Engineer: The target is acyl-CoA thioesterase from a Betaproteobacteria bacterium.

Target sequence: MNEPRCLAHVERIPIRWGDMDAMGHVNNTVYFRYMEQARISWFEKLVPEAEAWKHTGIVIVNAACHYKRPITYPGTVEVRLLVGGIGTSSVATFYELRVDADPEPWASGEAMVVFVSIATQRPMRIPDEMRARLANTSAP

Starting minibinder: SEKDEEIALGLLEEMMKIIKKAAGLSPEEFEEVVREAARNFFKKAKEKGVSAMTAFKIFLYYEDEFEEGLSDEQIDKILKVTWDVYFEQ

This is the structural model for those sequences.
């Protein structure tokens, strides 16, 4: 999947001491929580109308993370969320995790987002209004 | 991998060709064709060494490129049935 990736959202998350495991680094599972927070914050910004989400939800069908440098407390993780291809019910999302002011990513990730009906938990077509906003995510 | 994605994309095209030929059938018959086509899609992917997850991601990403001649209701059916079949894998 080699569609252009457009920066859609930046989330800054303070690293908690408790995010670290016995090895003294942020546990690899916590990276997914950083990505999740960025994803949720992005959708809340994109579609702030609570009524739009009454019957429509999002789930992910996969998530992956590639670890380059161990993250440690203290610090702030900057999660840069990029949007790739947009399907009938799906959005390909990609993540760069940067620490403090370092311009180099310390980890990267991906997740395939699927829009689902709250009532059935099965895929639904992305509503037209939401699709239009997704298409405009990288506009200045 | 890119090779796995190319294999899955070819299988998706085959799946959608079969489904599109069934567009004139009753809704019940159409659904049964979709179910069998989806099952074969994942079966063939497995036979070629492509994980169900990779095949499913390719379906979710690209199925909208093969929707010619299908109604919105038929497309919704394809999405829901293929989803159900994937979670049977």
């Amino acid at each position: 999947m080699n569609e252009p990736r457009c920066l859609a959202h930046v989330e800054r998350i303070p690293i908690r001491w408790g995010d670290m495991d016995a090895m003294g680094h942020v546990n690899n599972t916590v990276y997914f929580r950083y990505m999740e927070q960025a994803r949720i914050s992005w959708f809340e910004k994109l579609v702030p109308e609570a009524e739009a989400w009454k019957h429509t939800g999002i789930v992910i069908v996969n998530a992956a993370c590639h670890y380059k440098r161990p993250i440690t407390y203290p610090g702030t993780v900057e999660v840069r969320l990029l949007v790739g291809g947009i399907g009938t019910s799906s959005v390909a999302t990609f993540y760069e995790l940067r620490v403090d002011a370092d311009p180099e990513p310390w980890a990267s990730g991906e997740a395939m987002v699927v829009f689902v009906s709250i009532a059935t938990q099965r895929p639904m077509r992305i509503p037209d209004e939401m699709r239009a906003r997704l298409a405009n995510t990288s506009a200045p | 991998s890119e090779k796995d994605e190319e294999i899955a994309l070819g299988l998706l095209e085959e799946m959608m060709k079969i489904i599109k030929k069934a567009a004139g059938l009753s809704p019940e018959e159409f659904e049964e064709v979709v179910r069998e086509a989806a099952r074969n899609f994942f079966k063939k992917a497995k036979e070629k060494g492509v994980s169900a997850m990779t095949a499913f991601k390719i379906f979710l990403y690209y199925e909208d490129e093969f929707e010619e001649g299908l109604s919105d209701e038929q497309i919704d059916k394809i999405l829901k049935v293929t989803w159900d079949v994937y979670f049977e894998q």

Analyst: Every structure and every verdict on binding here is predicted, not measured.

Engineer: The first design swaps the binder's E to D at position 63, in helix 3, and D to Q at position 84, in helix 4. What happens?

Analyst: E63 hydrogen-bonds to target T88, and D84 forms a salt bridge with target R122. The calculation strongly disfavors the pair, and no reliable pose emerges. Shorter reach or lost charge could be responsible.

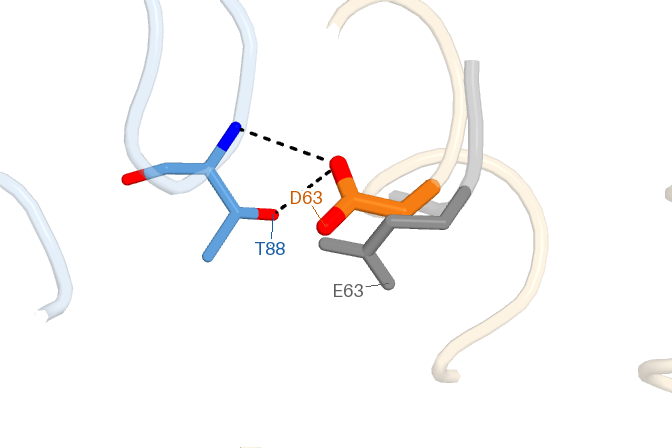
E to D at position 63 near target T88, with the old side chain gray, the new one orange and target residues blue. Dashes in these pictures mark polar contacts in a single prediction; the discussion ignores those that don't recur across predictions.

Engineer: What about D to K at position 76, in helix 4?

Analyst: D76 makes a salt bridge with target R125. This swap is heavily disfavored. K76 finds no stable partner, and binder D72 and L79 lose contacts too, probably because lysine puts a positive charge beside the arginine.

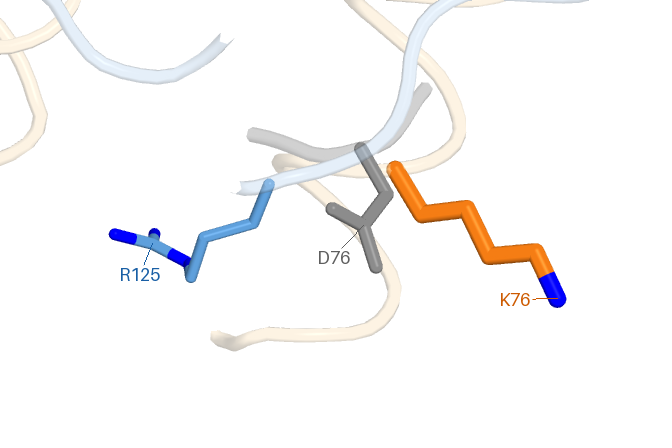
D to K at position 76, beside target R125.

Engineer: And D to Y at position 76?

Analyst: This replaces the same partner of target R125, and is disfavored. Tyrosine only grazes target T120, R122 and P123, which apparently cannot make up for the salt bridge.

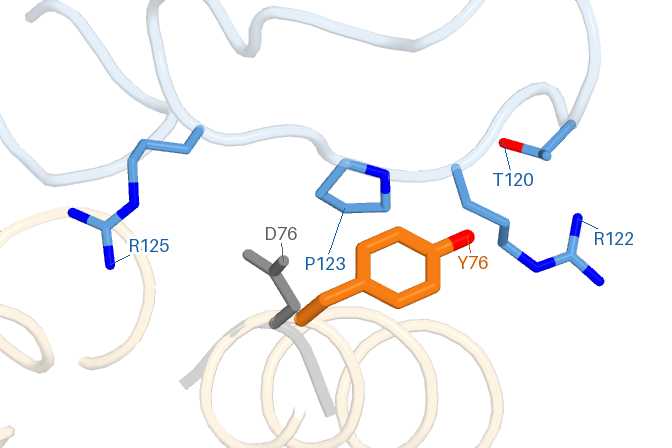
D to Y at position 76, with target T120, R122, P123 and R125.

Engineer: How does F to Y at position 56, in helix 3, fare?

Analyst: F56 rests against target V61. The calculation favors this design, and it becomes the parent sequence. Y56 only brushes target V61 and P123, while binder L60 and L79 gain packing against target S90 and S89, and some packing elsewhere goes. The benefit may come from a shifted fit.

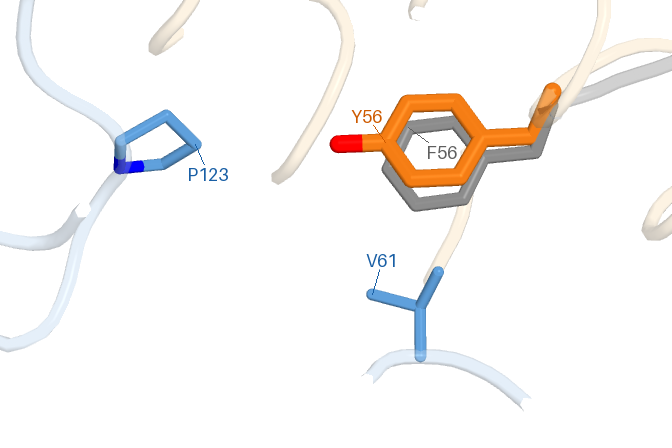
F to Y at position 56, near target V61 and P123.

Engineer: What about Y to E at position 61, in the same helix?

Analyst: Y61 lies against target M1, E3, G85, A92 and M112, and hydrogen-bonds to the G85 backbone. The calculation is indifferent, so the parent sequence stays. E61 keeps only target M112, but binder E63 gains contacts with target G87 and T88, perhaps compensating.

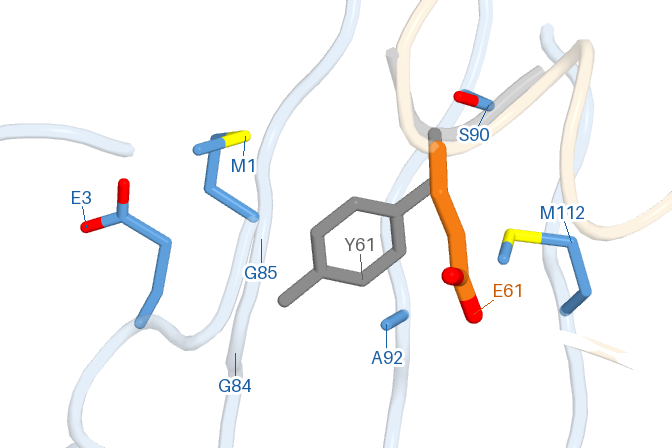
Y to E at position 61, with target M1, E3, G85, A92 and M112.

Engineer: Suppose we combine Y to M at position 56 with D to Q at position 76?

Analyst: In the parent sequence, Y56 lightly touches target V61 and P123, and D76 now only grazes target R125. The combination is disfavored. M56 has no lasting contact, while Q76 meets target M124. Losing either the ring or the charge might explain it.

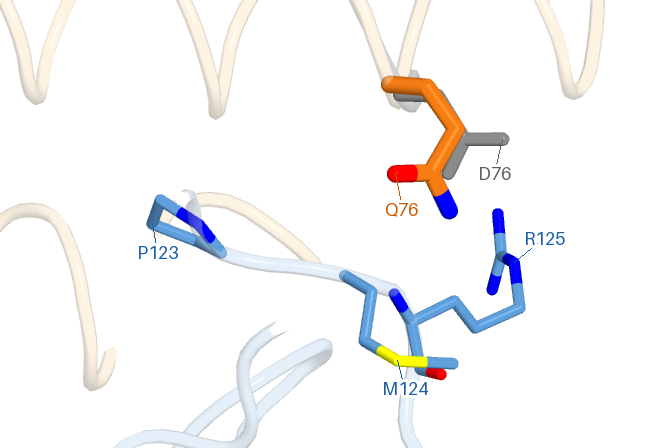
D to Q at position 76, with target P123, M124 and R125.

Engineer: And E to D at position 67 with I to P at position 75?

Analyst: E67, in helix 3, hydrogen-bonds to target T88, while I75, in helix 4, skims target T88 and R125. This design is strongly disfavored. Neither new residue holds a contact. Proline may disrupt the helix, and aspartate may fall short of the threonine.

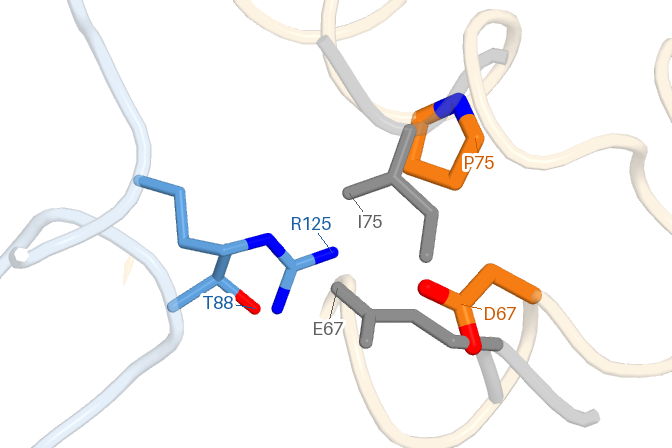
I to P at position 75 and E to D at position 67, with target T88 and R125.

Engineer: What of Y to D at position 62, in helix 3, plus D to Q at position 76?

Analyst: Y62 brushes target M1 and N2, as D76 does target R125. The calculation disfavors the pair. D62 has no steady partner, Q76 grazes target P123 through R125, and binder E63 loses its hydrogen bond to target T88. Either swap could be the cause.

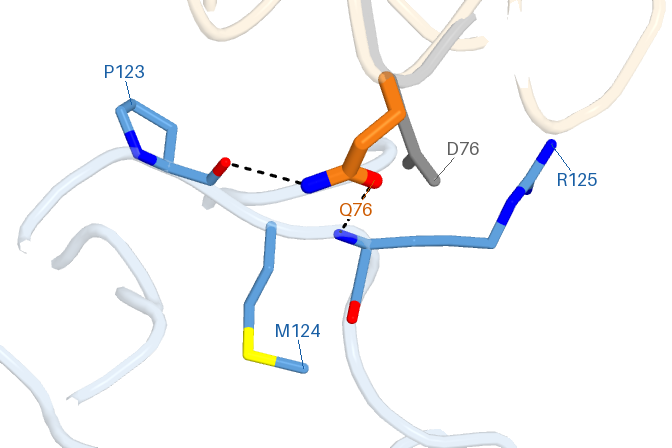
D to Q at position 76, beside target P123, M124 and R125.

Engineer: How about Y to F at position 61?

Analyst: Y61 packs into the patch around target M112 and bonds to the backbone of target G85. The swap is disfavored. F61 preserves the packing but lacks the hydrogen bond, suggesting that a ring here needs its hydroxyl, although glutamate manages without either.

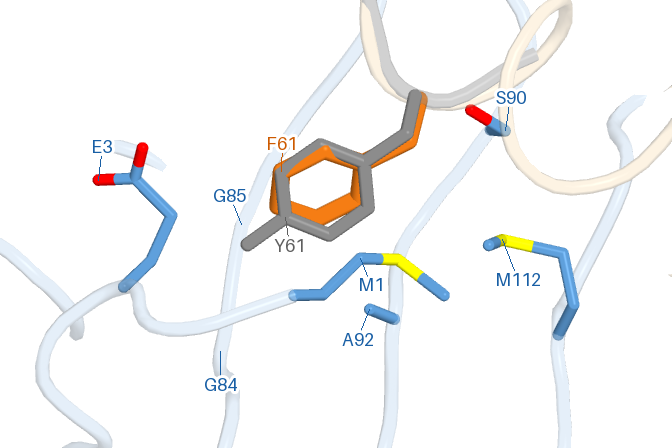
Y to F at position 61, among target M1, E3, G84, G85, A92 and M112.

Engineer: And D to G at position 64, in helix 3?

Analyst: D64 skims the target loop at I86, G87 and T88. The design comes out about level with the parent sequence. G64 still brushes target T88, so the side chain seems to add little.

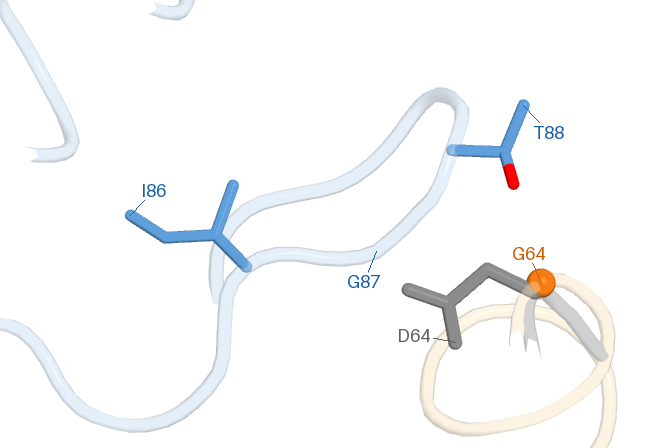
D to G at position 64, by target I86, G87 and T88.

Engineer: What does V to N at position 81, in helix 4, do?

Analyst: V81 has only marginal contact with target R122. The calculation strongly disfavors the swap and gives no trustworthy pose. The contacts don't explain this; asparagine may unsettle the binder's own fold.

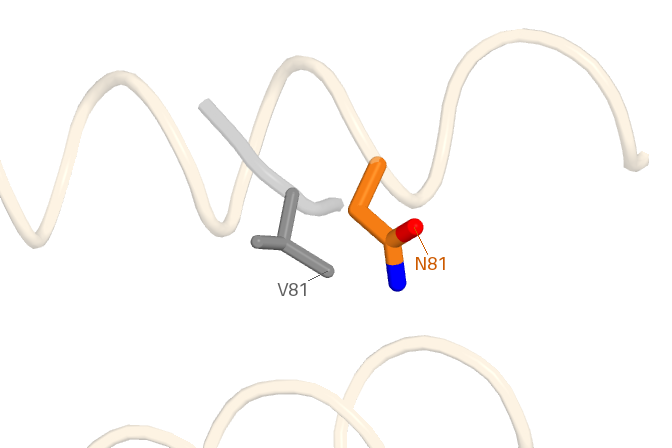
V to N at position 81, overlaid on the parent sequence's pose, with no target residue near enough to draw.

Engineer: What about D to S at position 72, also in helix 4?

Analyst: D72 engages target R125 through packing, a salt bridge and a backbone hydrogen bond. The result is essentially unchanged. S72 hardly reaches that arginine, so these contacts appear dispensable.

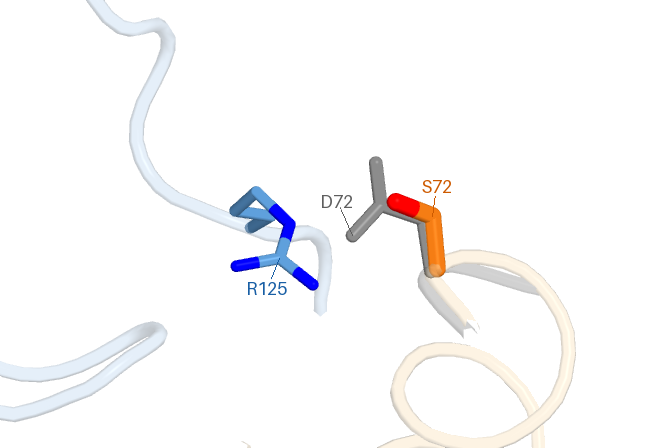
D to S at position 72, beside target R125.

Engineer: And D to I at position 72?

Analyst: The same contacts with target R125 are at stake. The swap is neither favored nor disfavored. I72 just grazes the arginine, and new packing of binder L60 against target M112 may offset the loss.

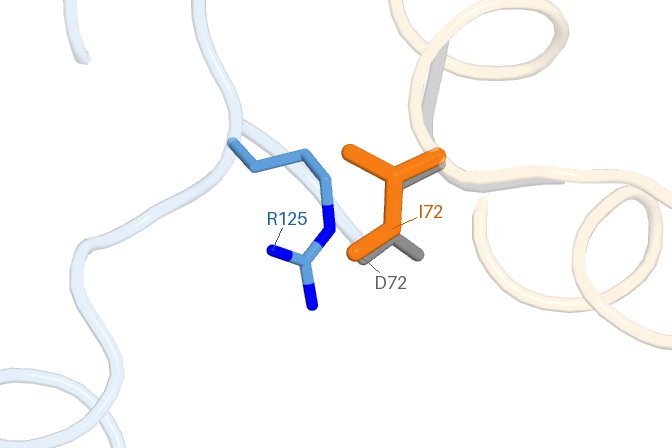
D to I at position 72, beside target R125.

Engineer: What about D to Y at position 72?

Analyst: Again the acid paired with target R125 goes. The calculation shows no real preference, and the parent sequence keeps D72. Y72 lies against the arginine, and the position seems to accept varied chemistry.

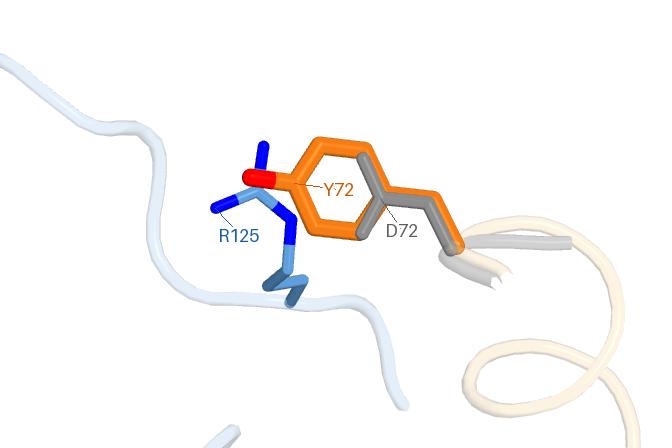
D to Y at position 72, beside target R125.

Engineer: How does Y to N at position 61 fare with D to W at position 84?

Analyst: Y61 covers the patch around target G85 and M112, and D84 pairs with target R122. This design is heavily disfavored, with no dependable pose. Trading a salt bridge for a bulky ring may hurt, but so may the asparagine.

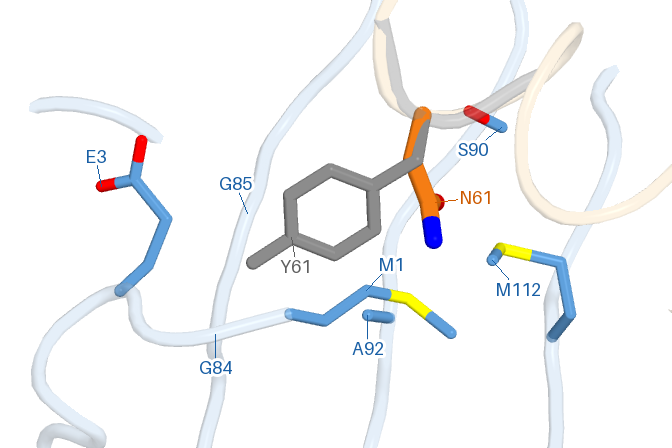
Y to N at position 61, overlaid on the parent sequence's pose near target M1, G85 and M112.

Engineer: And D to E at position 76 with W to F at position 83, both in helix 4?

Analyst: D76 grazes target R125, and W83 sits against target V61 and P123. The calculation disfavors this. E76 holds no contact, and F83 meets target R122 and P123 but no longer packs against target V61. The smaller ring may span too little, though the longer acid could also matter.

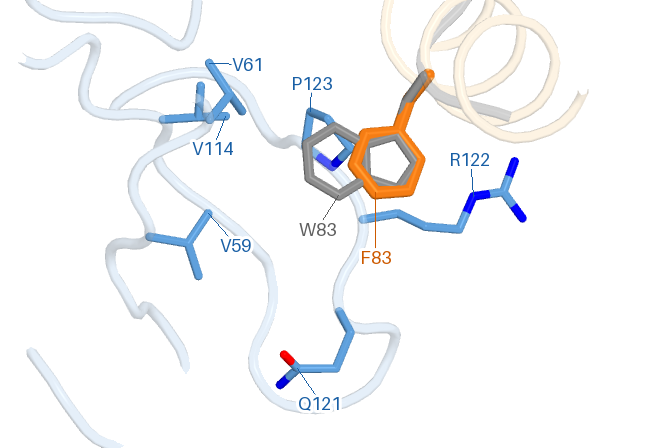
W to F at position 83, with target V59, V61, V114, R122 and P123.

Engineer: What about Y to I at position 61 with W to I at position 83?

Analyst: Y61 contacts the patch around target M112, while W83 bridges target V61 and P123. The pair is strongly disfavored, and its placement is uncertain. Short, branched side chains may fit these surfaces poorly, but their effects can't be separated.

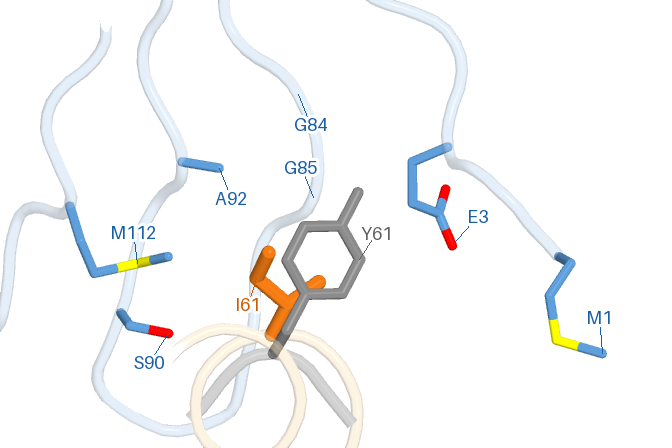
Y to I at position 61, with target M1, E3, G85, A92 and M112.

Engineer: How about K to M at position 80, in helix 4?

Analyst: K80 leans on target R122. The outcome is about the same, so the swap is not kept. M80 packs there too, suggesting that this contact needs no charge.

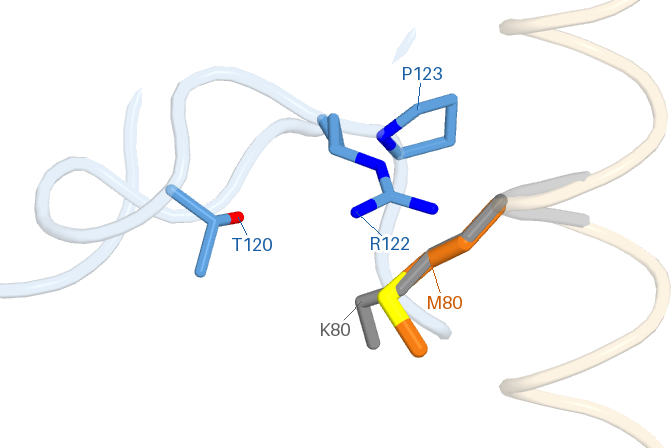
K to M at position 80, with target T120, R122 and P123.

Engineer: And Y to E at position 61 with K to I at position 80?

Analyst: Y61 occupies the patch around target G85 and M112, and K80 touches target R122. The calculation favors this design, which becomes the parent sequence. E61 retains target M112, I80 rests on target R122, and binder E63 gains packing with target G87 and backbone hydrogen bonds with target T88. E61 alone makes little difference, so isoleucine seems to help in its company, perhaps by packing without charge repulsion. Methionine's neutral result suggests that removing the charge is not enough by itself.

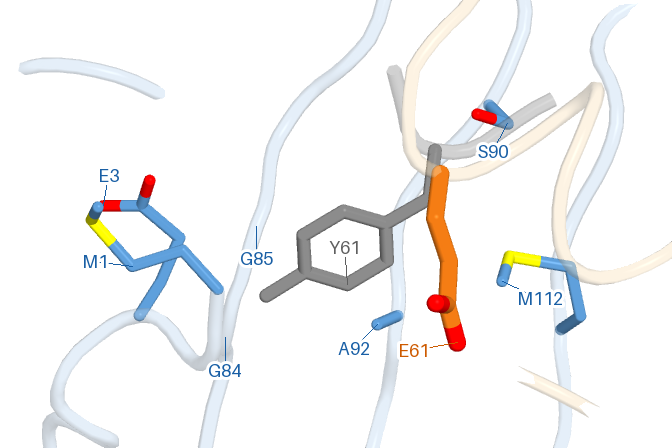
Y to E at position 61, near target M1, E3, G85, A92 and M112.

Engineer: Which design is best overall?

Analyst: That one, carrying Y56, E61 and I80. The calculation favors it strongly over the start, and its interface is confidently predicted.

Final sequence: SEKDEEIALGLLEEMMKIIKKAAGLSPEEFEEVVREAARNFFKKAKEKGVSAMTAYKIFLEYEDEFEEGLSDEQIDKILIVTWDVYFEQ

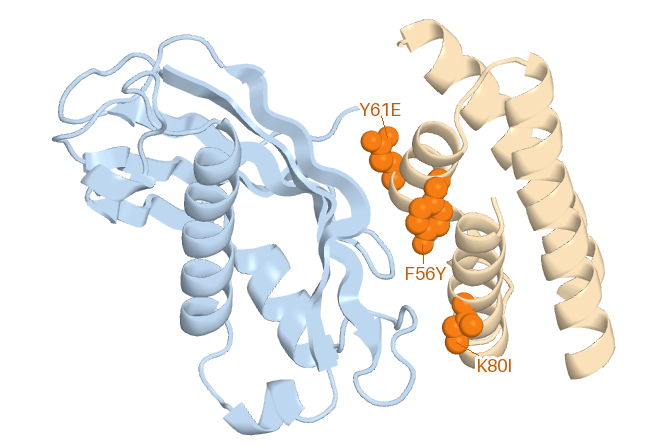
The whole final complex, with the target pale blue, the binder pale orange and side chains that differ from the start as orange spheres.

Engineer: What does this target want from a binder?

Analyst: The predictions favor helices 3 and 4 presenting both polar and hydrophobic side chains. Binder E63 hydrogen-bonds with target T88 through S90, E67 with target T88, and K57 pairs with target E110. Aspartates at binder positions 76 and 84 meet target R125 and R122. Binder L60, L79 and the large ring of W83 supply packing, although several of these roles rest only on modelled contacts or paired swaps.

On the binder, tyrosine is favored at 56, as is E61 together with I80, while 72 tolerates variety and 64 accepts glycine. The predictions argue against lysine or tyrosine at 76, phenylalanine at 61 and asparagine at 81. Less certainly, they also discourage proline in helix 4, shorter acids at 63 and 67, a smaller side chain at 83 and losing the acid at 84.